# Shaping a nanobody against a bacterial immunity protein

The target is an immunity protein from Gammaproteobacteria, or possibly one domain of it.

Target sequence: MIDFQTMFEKESVSDIVSFFAGSAKGIGYPQLDNFFVRYRFDVIGDGELLEVFDDLLKSGVVEWGEKMLVKKGPNWKEPQFVIEKKYGS

Starting nanobody: QVQLVESGGGVVQPGRSLRLSCAASGSFFIIFFSGWYRQAPGKQRELVASIYSDGSYTNYADSVKGRFTISRDNSKNTMYLQMNSLKPEDTAVYYCYAFIAYLDSSSPSGGSLYWGQGTQVTVSS

Here is the predicted structure of the unmutated complex.
């Protein structure tokens, strides 16, 4: 089980979004939003998630799939904390 | 090119209501999700309310729950914020935003974040 509490507390919004986009099927934006509401509401409240996500789209790190699915973009790279296995395997 | 235009702001007495509108102009797009943020002088921008394109999920700041209602009219690409029982602490510039996706391949990004220009709401006797 991944320690989401610590991951959301310690890692950048950009890296967390990239982590979820990199899952086998990606993540629906409403589900991504709910994770931030639960674990790190401050970035929802001040609008940071919106602006970081827009930047990730524009830089090609993530892209839209069907409907509101967020998936790997052409410039996606595995976040450093995943490479280091910081929060599990 | 999408543009968001807010309207409905103004000066009202405490306890009164206002309805803000945010109209999205342009062609060949859909709005994935949208909402309102507000910013009072000297304070950080804060979420007021948000809504997804299918209306399945809405989120409200605790300070406005039960008083404000977000809604949208997809046929008009317009989002509304009904603000009831207004208080002096609701005084702020209200900004709508929308995350959109373009329906044609001429779009460079497949979707983008847009903000309105802001509309002033002042609650004062």
């Amino acid at each position: 089980m991944i320690d989401f509490q610590t991951m959301f507390e310690k890692e950048s919004v950009s890296d967390i979004v990239s982590f979820f986009a990199g899952s086998a099927k990606g993540i629906g934006y409403p589900q991504l939003d709910n994770f931030f509401v639960r674990y790190r509401f401050d970035v929802i409240g001040d609008g940071e998630l919106l602006e970081v996500f827009d930047d990730l789209l524009k830089s090609g790190v993530v892209e839209w799939g069907e409907k509101m699915l967020v998936k790997k973009g052409p410039n996606w790279k595995e976040p450093q904390f995943v490479i280091e296995k910081k929060y599990g395997s | 090119q999408v543009q968001l235009v807010e309207s409905g702001g103004g000066v009202v007495q405490p306890g009164r209501s206002l309805r803000l509108s945010c109209a999205a102009s342009g062609s060949f797009f859909i709005i994935f999700f949208s909402g309102w943020y507000r910013q009072a002088p000297g304070k950080q921008r804060e979420l007021v309310a948000s809504i997804y394109s299918d209306g399945s999920y809405t989120n409200y700041a605790d300070s406005v729950k039960g008083r404000f209602t977000i809604s949208r009219d997809n046929s008009k690409n317009t989002m509304y914020l009904q603000m009831n029982s207004l208080k002096p602490e609701d005084t702020a510039v209200y900004y709508c935003y929308a995350f959109i996706a373009y329906l044609d391949s001429s779009s460079p990004s497949g979707g983008s974040l847009y903000w309105g220009q802001g509309t002033q709401v002042t609650v004062s006797s």

The site on the target combines a helical surface, including Leu50, Phe53 and the acidic Glu51 and Asp54, with a strand and loop running from Glu63 to Met68. The binder is a 125-residue nanobody that meets it with both its framework and its variable loops, CDR1 to CDR3. Numbering is sequential along each chain and follows no antibody scheme.

All structures and changes in binding described here are computed, not measured. Each trial mutates the running best, which is initially the starting nanobody.

## CDR3 across the helix and strand

Trial 1, F99W, gives a poorer predicted binder and is dropped. In CDR3, Phe99 rests against the target's Leu50, Phe53, Asp54, Leu57 and Trp64. Tryptophan may be too bulky for this mostly greasy patch, though the variant has no reliable pose to confirm that.

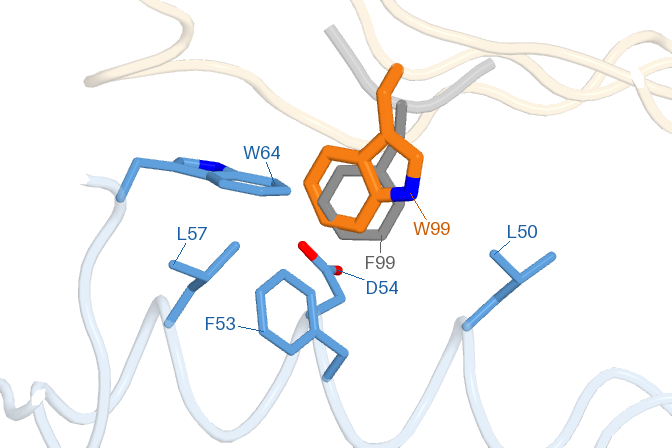
F99W by target Leu50, Phe53 and Trp64, with the old side chain gray, the new one orange and target residues blue. Only one of the repeated predictions is pictured each time, with dashes for its possible hydrogen bonds; only those that persist from model to model count as bonds in the text.

Trial 2 tries Y52L/Y57F/L113T, a far poorer predicted binder. In CDR2, Tyr52 and Tyr57 hydrogen-bond to target Asp33 and Asn34, which neither replacement side chain can do. In CDR3, Leu113 covers target Leu50, Glu51 and Asp54, and threonine is shorter and more polar. The variant cannot be placed with confidence, and no single mutation can be blamed.

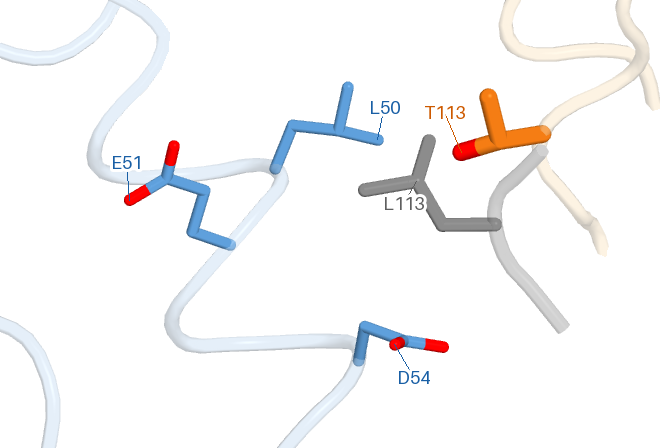
L113T beside target Leu50, Glu51 and Asp54.

A101R, in trial 3, makes a far better predicted binder and becomes the running best. Alanine at this CDR3 position has no lasting contact, whereas arginine lies against target Trp64 and hydrogen-bonds to the backbone of Gly65 and Lys67. Its long stem probably suits the aromatic ring while its tip reaches backbone carbonyls. The backbone of binder Ser112 also gains a bond to target Asp54.

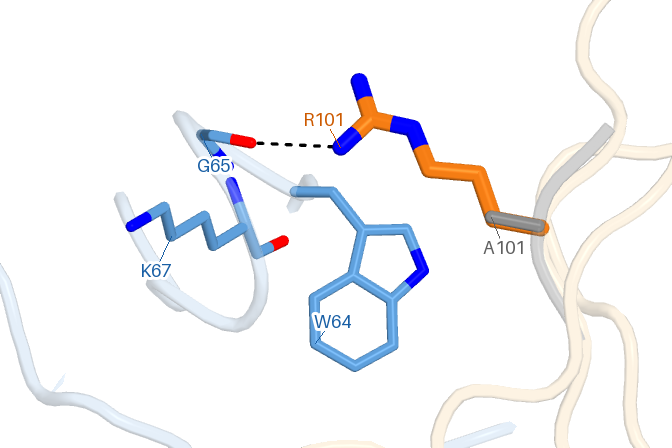
A101R with target Trp64, Gly65 and Lys67.

## CDR2 and the hydrophobic patch

Trial 4, D54N/Y57H/G110A, leaves predicted binding about the same and is not kept. The binder's own Asp54 leans on target Met68, a contact asparagine loses. His57 only grazes target Asn34, and CDR3 position 110 stays peripheral. A new hydrogen bond from binder Asn59 to target Asp33 may offset the losses.

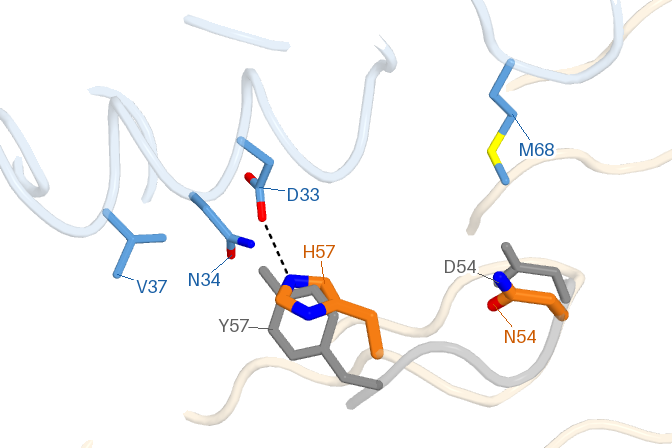
Y57H and D54N near target Asp33, Asn34 and Met68.

With S53R/Y57F/F99G, trial 5 yields a far poorer predicted binder. Arg53 finds no stable partner, and Phe57 trades its predecessor's hydrogen bond for packing on target Pro30. Gly99 gives up everything Phe99 touches. Emptying that hydrophobic patch is a likely cause, although it is not tested alone.

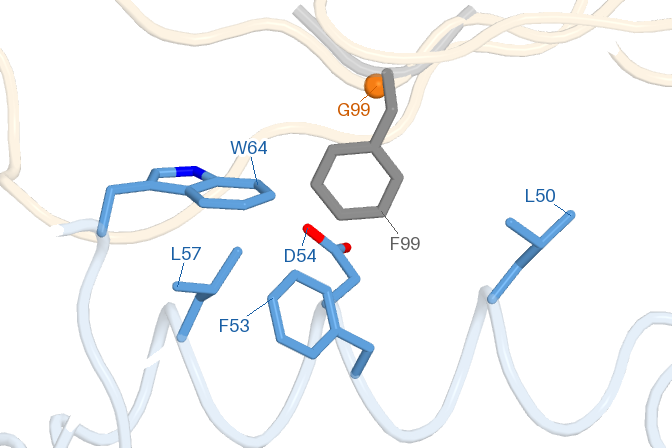
F99G facing target Leu50, Phe53, Leu57 and Trp64.

Trial 6 combines F32W/Y52R/F99W and is also a far poorer predicted binder, with no trustworthy pose. It enlarges CDR1's Phe32, which sits against target Trp64, Lys67 and Met68, and puts a charge where Tyr52 meets target Tyr29, Pro30 and Met68. F99W is already unfavorable alone, so the share of the other two is unclear.

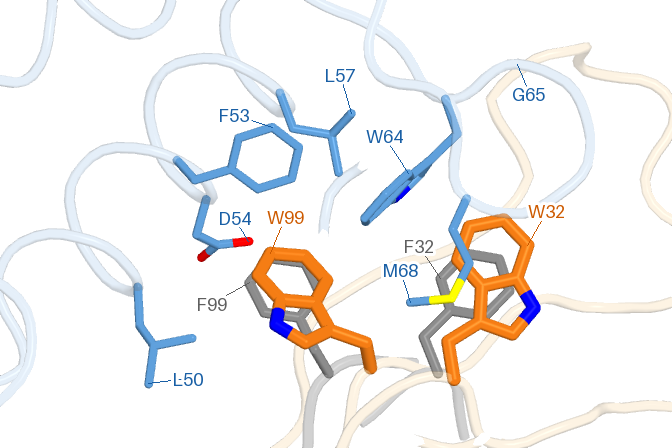
F99W and F32W by target Leu50, Phe53, Trp64 and Met68.

## The loops around target Trp64

In trial 7, S109G produces a comparable predicted binder, so the running best stands. This CDR3 position shifts from brushing target Lys58 to brushing Leu57, Glu63 and Trp64, and binder Ser112 loses its backbone bond to target Asp54. The serine side chain seems to contribute little here.

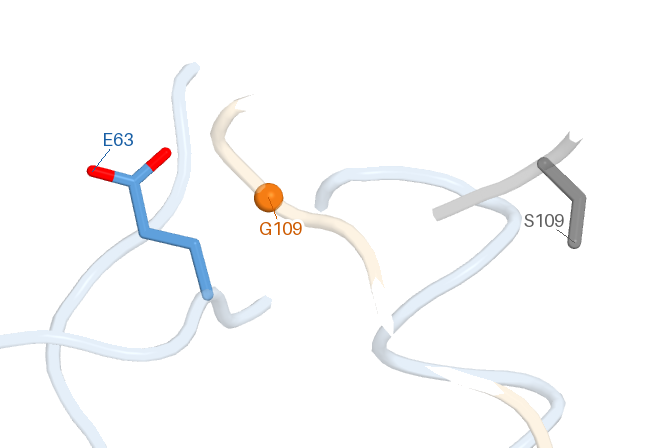
S109G near target Glu63, with the old binder laid onto the new pose.

Trial 8 introduces Y52D/F99Y/G111N, and the result is a poorer predicted binder. Asp52 loses the hydrogen bond to target Asp33 and may repel that acid. Tyr99 stays on the hydrophobic patch and bonds to the target backbone at Leu50 and Asp54, while Asn111 makes only glancing contact. Elsewhere, binder Phe33 and Leu47 gain contacts as Tyr37, Ser112 and Leu113 lose some. New hydrogen bonds do not guarantee a net gain.

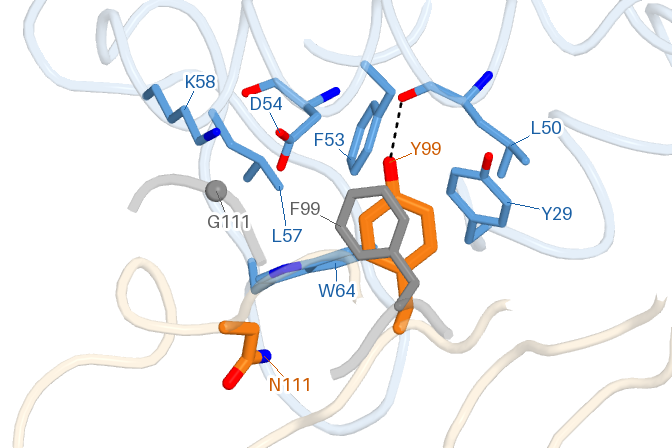
F99Y and G111N among target Tyr29, Leu50, Asp54, Leu57 and Trp64.

I30S/F32M/G110S gives a better predicted binder in trial 9, and all three mutations carry forward. Position 30 has no steady contact before or after. Met32 keeps target Trp64 and Met68 but releases Lys67, and Ser110 skims Trp64. Next door, binder Ser109 now packs against target Glu63 and forms a backbone-to-backbone hydrogen bond with Trp64. The mutations together may let CDR3 settle along the strand.

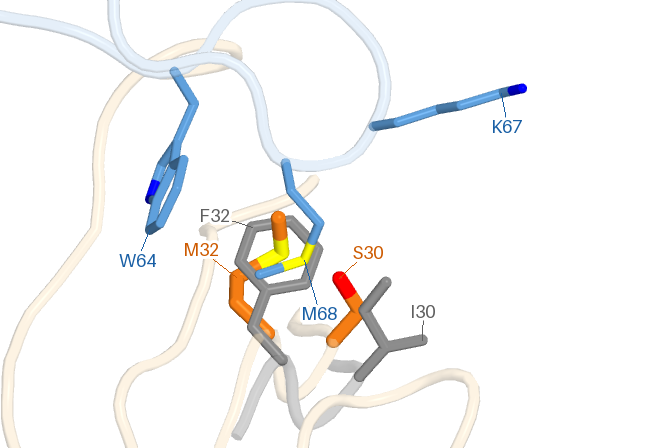
F32M and I30S with target Trp64, Lys67 and Met68.

Trial 10, the reversion R101A, is a far poorer predicted binder, so arginine stays. Alanine reaches neither target Trp64 nor the Gly65 backbone. Binder Ser109 also loses its hold on the strand, and Phe33 comes off target Leu50, suggesting that Arg101 helps organize the interface beyond its own contacts.

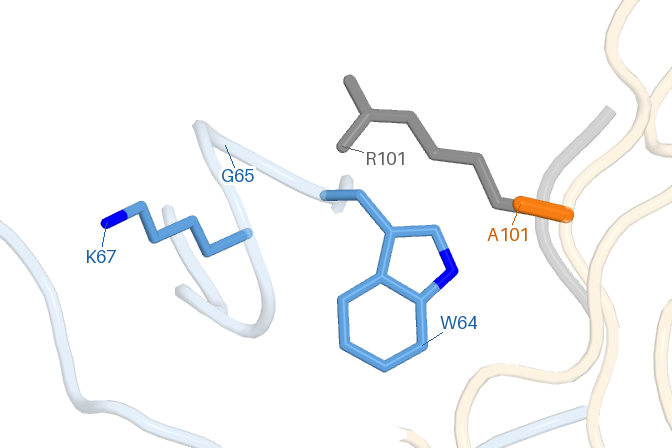
R101A beside target Trp64, Gly65 and Lys67.

## The surface around target Leu50

Trial 11 makes F99M/S106G/S109G, a better predicted binder that becomes the running best. Met99 retains target Leu50, Phe53 and Trp64 while letting go of Asp54 and Leu57. Position 106 remains without a steady partner, and Gly109 preserves the backbone pairing with target Trp64. The backbone of binder Ile100 gains a bond to that same tryptophan. Flexible methionine and the glycines may ease the loop's fit, but their effects cannot be separated.

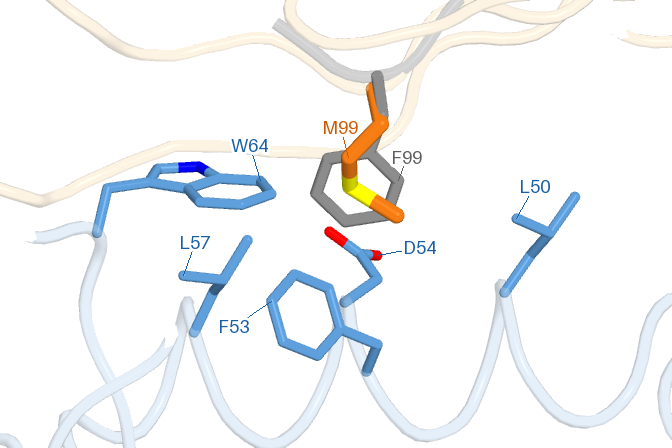
F99M by target Leu50, Phe53, Asp54, Leu57 and Trp64.

From Y97L/M99Q/G109P, trial 12 gets a far poorer predicted binder with no dependable pose. Leu97 removes a CDR3 ring from target Leu50, and Gln99 brings a polar amide to the greasy patch. Pro109 stiffens the backbone and removes its NH where it pairs with target Trp64. Any of these could hurt.

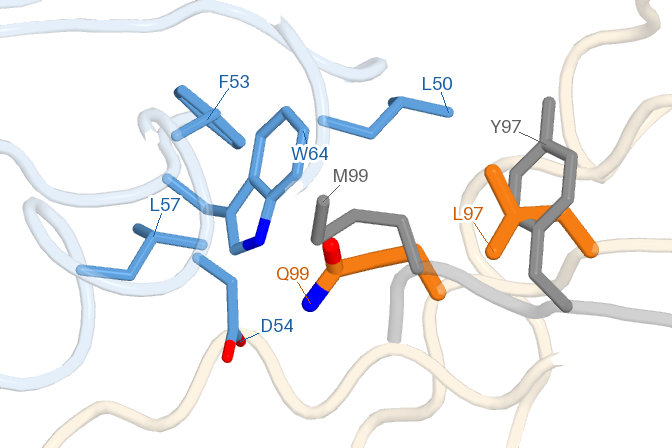
M99Q and Y97L near target Leu50, Phe53 and Trp64.

Y97H alone, in trial 13, also makes a far poorer predicted binder. Tyr97 simply presses on target Leu50, yet with histidine the complex can no longer be modelled confidently. A smaller, more polar ring probably covers the leucine less well, or gives neighboring binder residues less support.

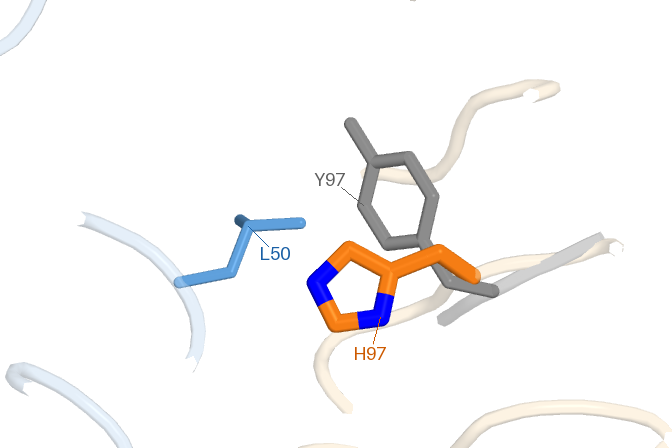
Y97H by target Leu50, with the variant laid onto the earlier design's pose.

## From target Glu63 to Met68

Trial 14, P108Y, is neither a better nor a poorer predicted binder and is set aside. Pro108 in CDR3 grazes target Glu63, and tyrosine adds only a light touch on Trp64. Extra bulk apparently finds little to grip here.

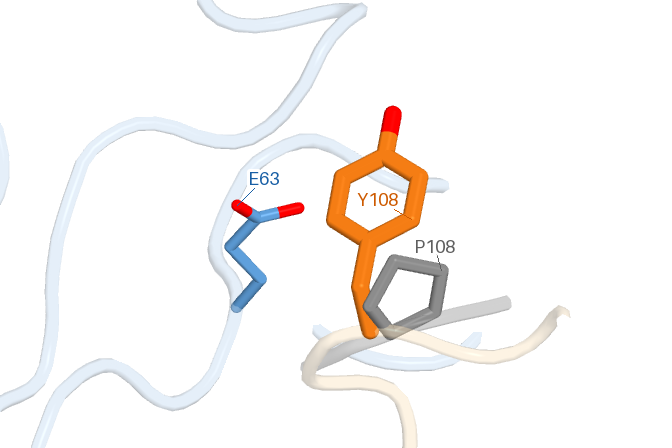
P108Y near target Glu63.

Trial 15 restores a starting residue with M32F and gives a far poorer predicted binder. Phenylalanine regains target Lys67 while keeping Trp64 and Met68. However, binder Met99 loses target Leu50, Ile100 loses its bond to target Trp64, and Arg101 stops packing on that ring. Methionine therefore matters in this design, perhaps because it yields to CDR3 where a rigid ring cannot.

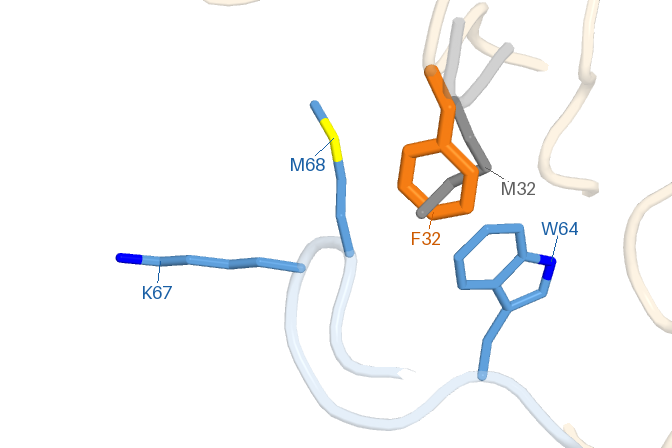
M32F with target Trp64, Lys67 and Met68.

## The polar flanks of the site

Y52G, in trial 16, gives a roughly equal predicted binder and is not adopted. Glycine loses the hydrogen bond to target Asp33 and the packing on Tyr29 and Pro30, and only skims Met68. Among other shifts, binder Phe33 picks up target Pro30 and Asp33, which may compensate. Despite its contacts, Tyr52 looks dispensable here, so its removal need not explain the earlier combined trials.

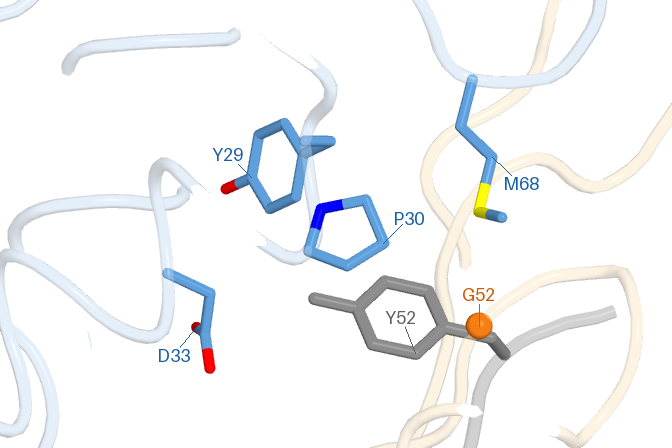
Y52G beside target Tyr29, Pro30, Asp33 and Met68.

Trial 17 applies Y57V/S112H/L113N and produces a far poorer predicted binder. Val57 loses an already faint contact. His112 merely rests on target Lys58, where serine hydrogen-bonds to both Asp54 and Lys58. Asn113 keeps its backbone bond to target Asp54 but uncovers Leu50 and Glu51. The CDR3 losses seem the likelier cause, though neither is isolated.

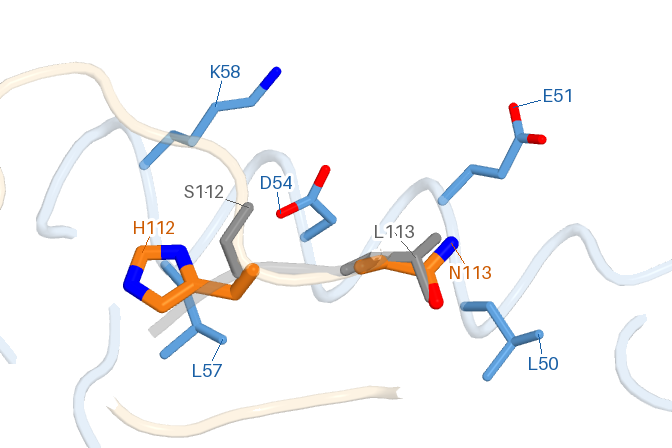
L113N and S112H by target Leu50, Glu51, Asp54 and Lys58.

## What this target wants

The overall best is the trial 11 design, I30S/F32M/F99M/A101R/S106G/S109G/G110S. It is a far better predicted binder than the start, with a confidently modelled interface.

Final sequence: QVQLVESGGGVVQPGRSLRLSCAASGSFFSIMFSGWYRQAPGKQRELVASIYSDGSYTNYADSVKGRFTISRDNSKNTMYLQMNSLKPEDTAVYYCYAMIRYLDSGSPGSGSLYWGQGTQVTVSS

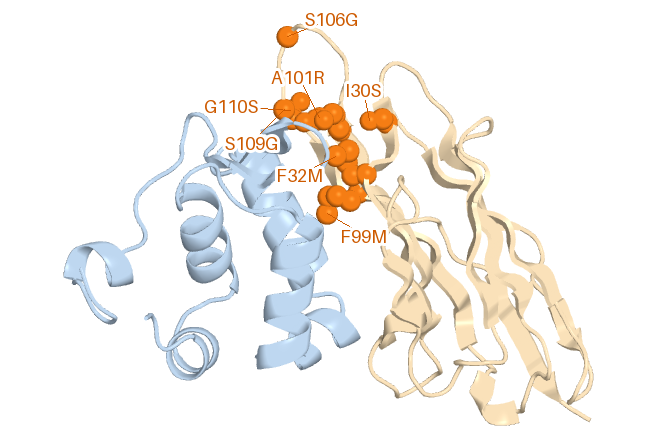
The whole final complex, with the target pale blue, the binder pale orange and side chains that differ from the start as orange spheres.

The predictions favor a binder that surrounds target Trp64 and covers Leu50. At Trp64, the firmest evidence supports a long hydrogen-bond donor, Arg101, and a flexible hydrophobic residue, Met32, accompanied by backbone bonds from Ile100 and Gly109. At Leu50, they favor aromatic Tyr97 and, less directly, hydrophobic Met99 and Leu113, with small, polar Ser112 bonding nearby. Binder Phe33 and the framework's Tyr37, Arg45, Leu47 and Trp115 also line the interface, but no trial mutates them.

The predictions argue against alanine at binder position 101, histidine at 97, tryptophan at 99 and, alongside the final CDR3, phenylalanine at 32. Combined mutations also cast doubt on glycine or polar residues at 99 and polar residues at 113. Positions 52 and 108 appear more forgiving.